The target is the ubiquitin-like domain of human ISG15: DEPLSILVRNNKGRSSTYEVRLTQTVAHLKQQVSGLEGVQDDLFWLTFEGKPLEDQLPLGEYGLKPLSTVFMNLRLRGG

The starting antibody Fv, with its heavy (H:) and light (L:) chains each numbered sequentially, is: VH: QVQLVQSGAEVKKPGSSVKVSCKASGYTSDFDENHWVRQAPGQGLEWIGVILPEYGLTAYNQKFKGRATITADKSTSTAYMELSSLRSEDTAVYYCAREVYREGRPGESYMVWGQGTLVTVSS VL: QIQLTQSPSSLSASVGDRVTITCSASSSVNLDYWYQQKPGKAPKAWIYKTSNLQSGVPSRFSGSGSGTDYTLTISSLQPEDFATYYCQQLDKSPSTFGGGTKVEIK

All structures and binding effects described here are predicted by computation, and none has been measured.

What happens when H:Y101F removes a hydroxyl from CDR-H3? Predicted affinity rises, and this mutant becomes the reference, the design on which further substitutions are built and judged. H:Tyr101 lies against target Gln40 and Leu43. Phenylalanine keeps both and also reaches target Arg77, while H:Glu108 gains a backbone hydrogen bond to Gln40. A less polar ring may settle better between the leucine and the arginine's hydrocarbon stem.

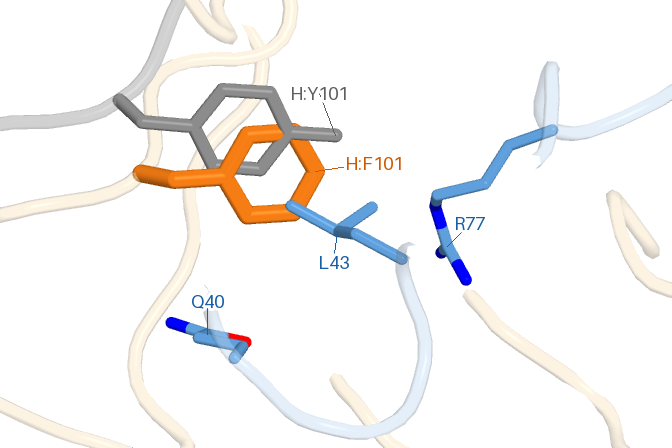
H:Y101F is shown with the old side chain in gray, the new one in orange, and target Gln40, Leu43 and Arg77 in blue. The close-ups each come from a single predicted structure, whose polar contacts are dashed; some don't hold up in repeat predictions, and the text doesn't count them.

How does H:E33Q/Y55F, spanning CDR-H1 and CDR-H2, compare? It is superior by the score and becomes the reference. H:Glu33 touches target Leu76 and hydrogen-bonds to the backbone of Arg77. Glutamine, whose amide can both donate and accept, adds a bond to the target's Arg75 backbone. H:Phe55 trades tyrosine's hydrogen bond to target Asn11 for packing, and stays against Lys12 and Leu74. Nearby, H:His35 now meets target Arg77. A neutral amide plausibly suits this stretch of backbone, but neither substitution can be credited alone.

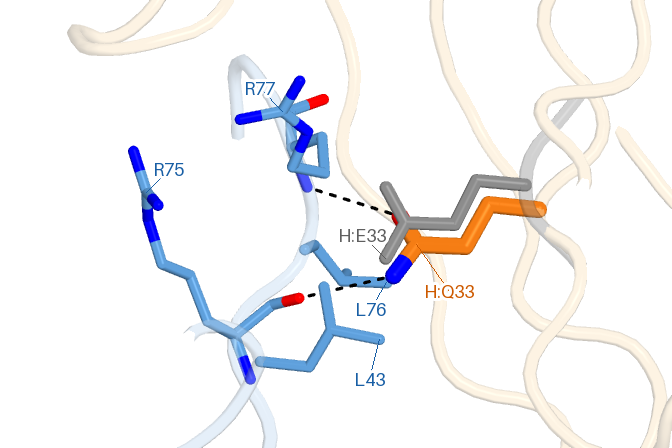
H:E33Q is shown with target Leu43, Arg75, Leu76 and Arg77.

Does replacing a CDR-H3 charge with a ring, through H:R102Y, matter? Predicted affinity is about the same, so the reference stays. Both residues hydrogen-bond to target Gln40 through their backbone, which may explain why the side chain matters little.

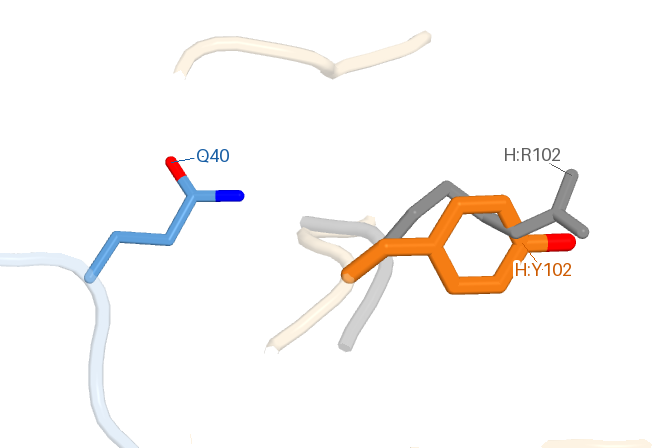
H:R102Y appears beside target Gln40.

What about L:K92Q in CDR-L3? It is predicted to be tolerated, without a gain, and is not kept. Lysine and glutamine alike only graze target Gly78, and a new hydrogen bond from L:Ser93 to that glycine's backbone brings no evident benefit.

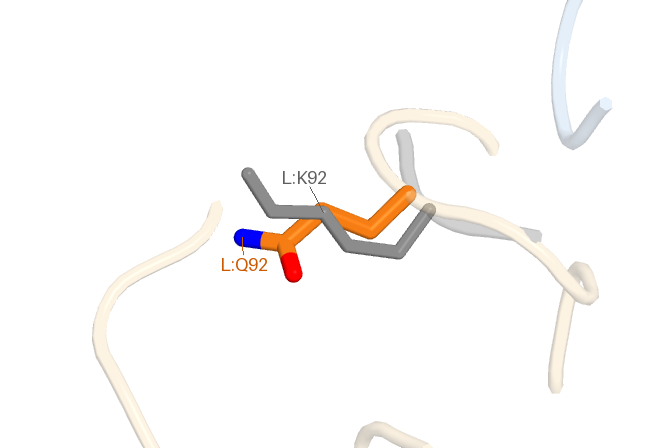
L:K92Q is shown with no target residue near enough to draw.

How does the smaller, neutral side chain of H:R102Q fare? Predicted affinity holds steady, and arginine remains. Glutamine only brushes target Gln40, and the backbone bonds to it from this position and from H:Arg105 disappear. Those bonds seem dispensable.

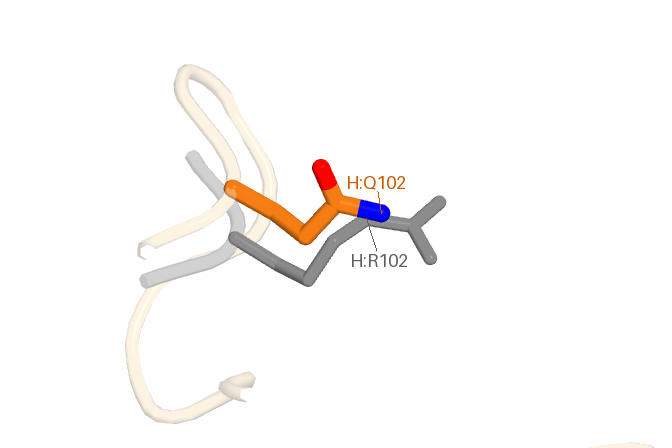
H:R102Q is shown without target residues, as none lies close enough.

What does a hydrophobic substitution in CDR-H3, H:R105I, do? The mutant is level with the reference by the score and is set aside. Isoleucine rests against target Gln31 in place of arginine's backbone bond to Gln40. Among other shifts, L:Lys49 exchanges its salt bridge with target Asp42 for a hydrogen bond to Gln40. The gains and losses may cancel.

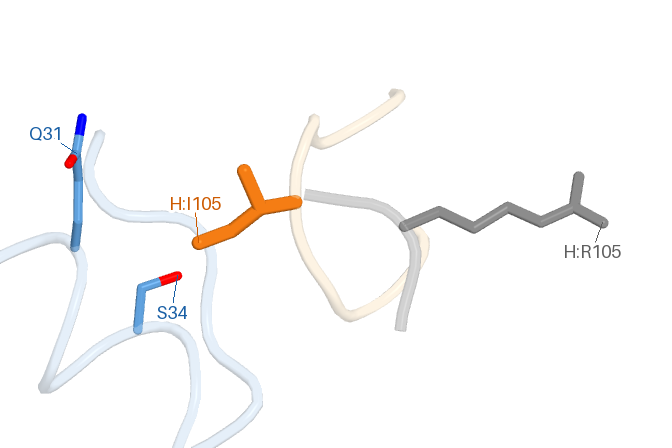
H:R105I is shown near target Gln31 and Ser34, with the old binder overlaid on the new pose.

What follows when H:F101I swaps the ring for a branched chain? Predicted affinity is probably lower, so phenylalanine stays. Isoleucine still touches target Gln40 and Leu43 but misses Arg77, and the backbone bonds from H:Arg105 and H:Glu108 to Gln40 are lost. This suggests that the site needs the ring's reach as well as its hydrophobicity.

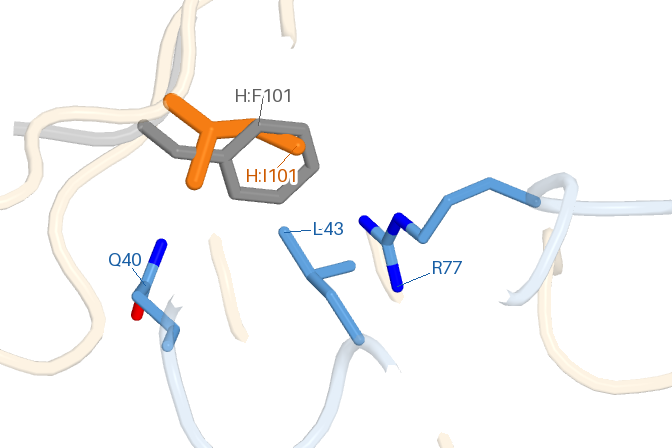
H:F101I is shown among target Gln40, Leu43 and Arg77.

Does removing a CDR-L3 side chain with L:S93G make a difference? Predicted binding is essentially unchanged, and serine is retained. Serine sits against target Gly79, whereas glycine only skims Gly78 and Gly79. H:Leu52 also loses touch with target Leu76, at no apparent cost.

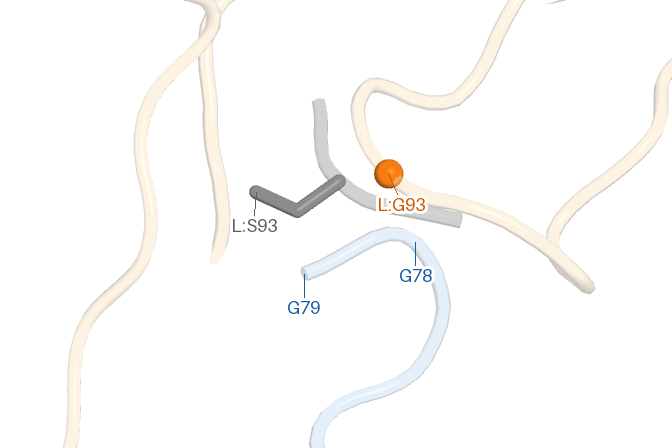
L:S93G appears next to target Gly78 and Gly79.

And the same exchange further along that loop, L:S95G? It is predicted to boost binding and joins the reference. Glycine preserves serine's backbone-to-backbone hydrogen bond with target Gly78, and L:Leu90 gains packing against that residue. Extra room or backbone freedom may let the target's tail seat better. However, the same L:Leu90 contact appears with H:R102Y without benefit, so it is not a full explanation.

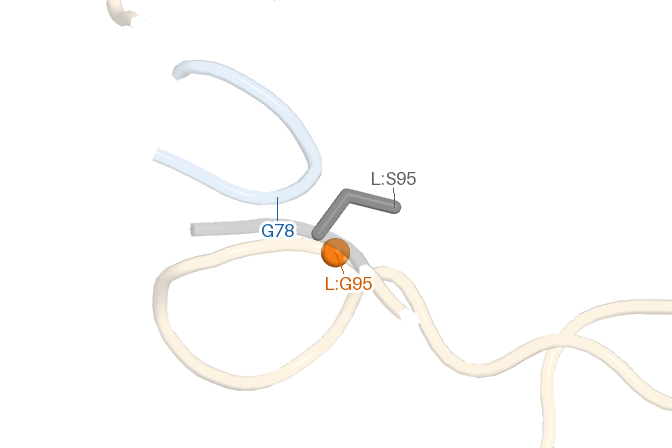
L:S95G is shown beside target Gly78.

What comes of shrinking a large CDR-H3 residue with H:Y110S? The substitution is predicted to be tolerated but offers no advantage, and the reference stands. Neither residue makes lasting contact with the target. Changes elsewhere, including a new salt bridge from H:Asp30 to target Lys12, have no clear net effect.

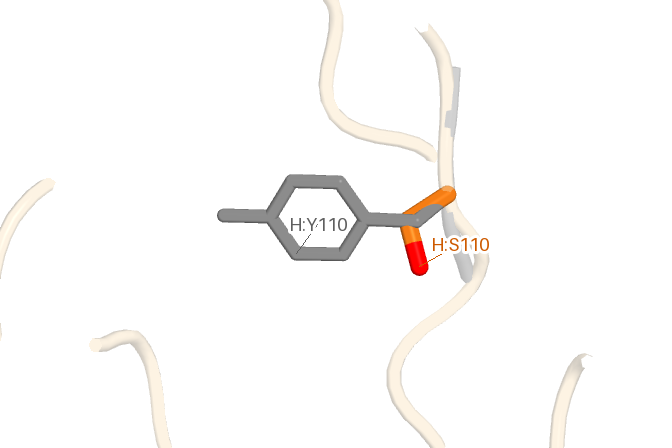
H:Y110S is shown with no target residue in drawing range.

How does reversing a CDR-H3 charge with H:E108R play out? Predicted affinity hardly moves, and glutamate stays. Either residue bonds to target Gln40 through its backbone, so the charge appears unimportant here.

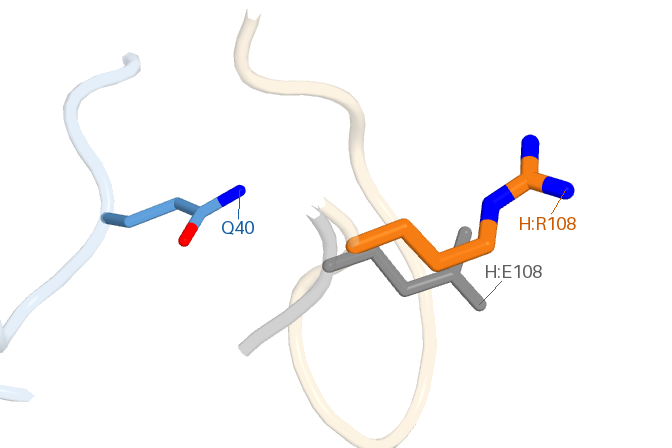
H:E108R is shown with target Gln40.

What is the effect of H:L57V/L:K92T, which puts beta-branched residues into CDR-H2 and CDR-L3? Predicted affinity falls, and the pair is dropped. Valine still touches target Leu76, as leucine does, and threonine, like lysine, scarcely reaches target Gly78. H:Arg105 loses its bond to target Gln40, but that also happens in tolerated mutants. The shorter valine may cover Leu76 less well, though the contacts do not settle the cause.

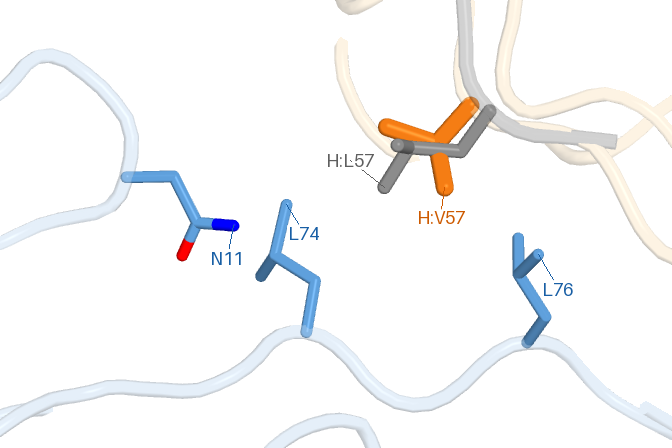
H:L57V is shown with target Asn11, Leu74 and Leu76.

What do the larger rings of H:F55W/F101W bring? They are predicted to diminish binding, so both phenylalanines stay. H:Trp55 keeps target Asn11 and Lys12 but loses Leu74, while H:Trp101 retains target Gln40, Leu43 and Arg77. Around them, H:Leu52 parts from Leu76, H:Glu54 loses its salt bridge to Lys12, and H:Glu108 its bond to Gln40. New contacts from H:Asp30 and H:Val50 evidently do not compensate. Added bulk may disturb the fit at either site or both.

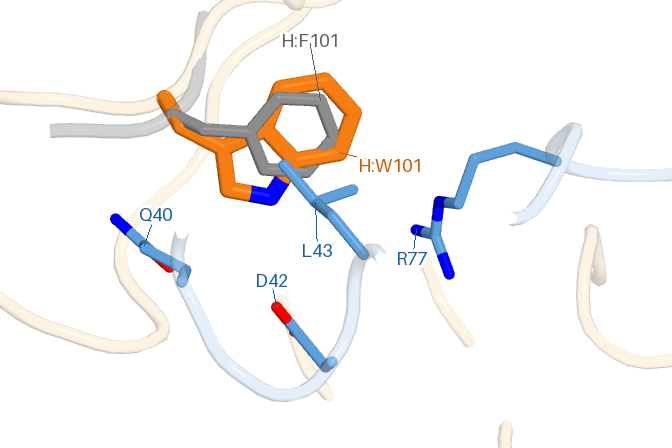
H:F101W is shown among target Gln40, Asp42, Leu43 and Arg77.

Where does H:F31Y/Q33E, adding a hydroxyl and restoring a charge in CDR-H1, leave the design? It is inferior by the score and is not adopted. Tyrosine keeps phenylalanine's contacts with target Val39 and Leu74. Glutamate retains the bond to the target's Arg77 backbone but loses the one to Arg75, and H:Leu52 separates from Leu74. This fits a preference for H:Gln33, although the added hydroxyl could also contribute.

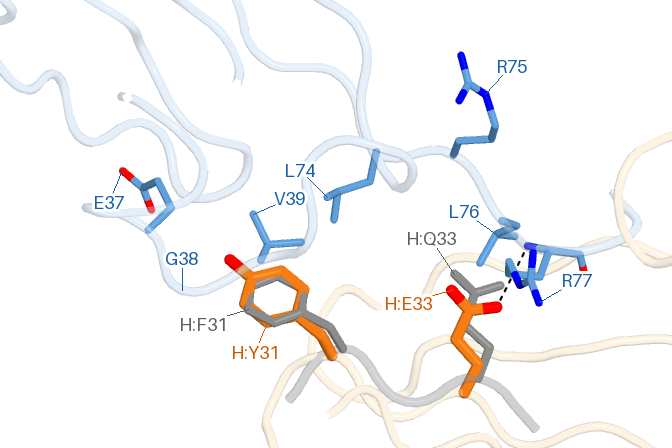
H:F31Y/Q33E is shown with target residues including Val39, Leu74, Arg75, Leu76 and Arg77.

The best design combines H:E33Q/Y55F/Y101F with L:S95G. Its predicted affinity is far higher than that of the starting antibody, and its interface is modelled with moderate confidence.

Its sequence is: VH: QVQLVQSGAEVKKPGSSVKVSCKASGYTSDFDQNHWVRQAPGQGLEWIGVILPEFGLTAYNQKFKGRATITADKSTSTAYMELSSLRSEDTAVYYCAREVFREGRPGESYMVWGQGTLVTVSS VL: QIQLTQSPSSLSASVGDRVTITCSASSSVNLDYWYQQKPGKAPKAWIYKTSNLQSGVPSRFSGSGSGTDYTLTISSLQPEDFATYYCQQLDKSPGTFGGGTKVEIK

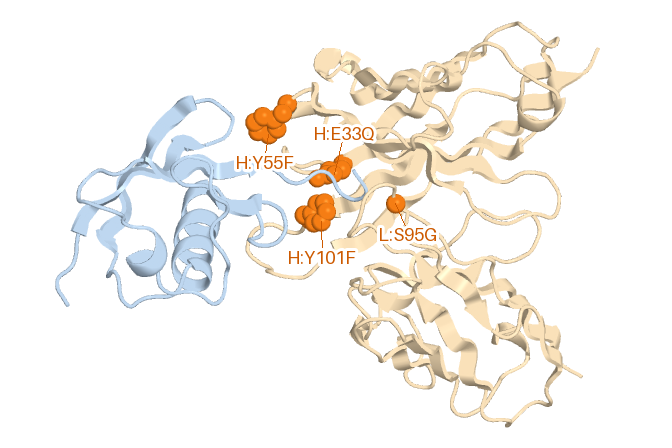
The whole complex shows the target in pale blue and the binder in pale orange, with side chains that differ from the start as orange spheres.

The predictions favor a binder that encloses the target's tail, from Leu74 to Gly79. Acidic side chains meet its arginines, with H:Glu99 and L:Asp32 at Arg77 and L:Asp91 at Arg75, though none of these is varied here. Nonpolar H:Phe31, H:Leu52, H:Phe55 and H:Leu57 cover its leucines. The tail's backbone pairs with the neutral amide of H:Gln33 and the backbones of L:Leu90 and L:Gly95. The clearest individual preferences are for H:Phe101 beside target Leu43 and Arg77, and for L:Gly95 beside target Gly78.

The predictions disfavor tryptophans together at H:55 and H:101, valine at H:57 paired with threonine at L:92, tyrosine at H:31 paired with glutamate at H:33, and probably isoleucine at H:101. They show little to gain from changing CDR-H3 side chains where only the backbone meets target Gln40.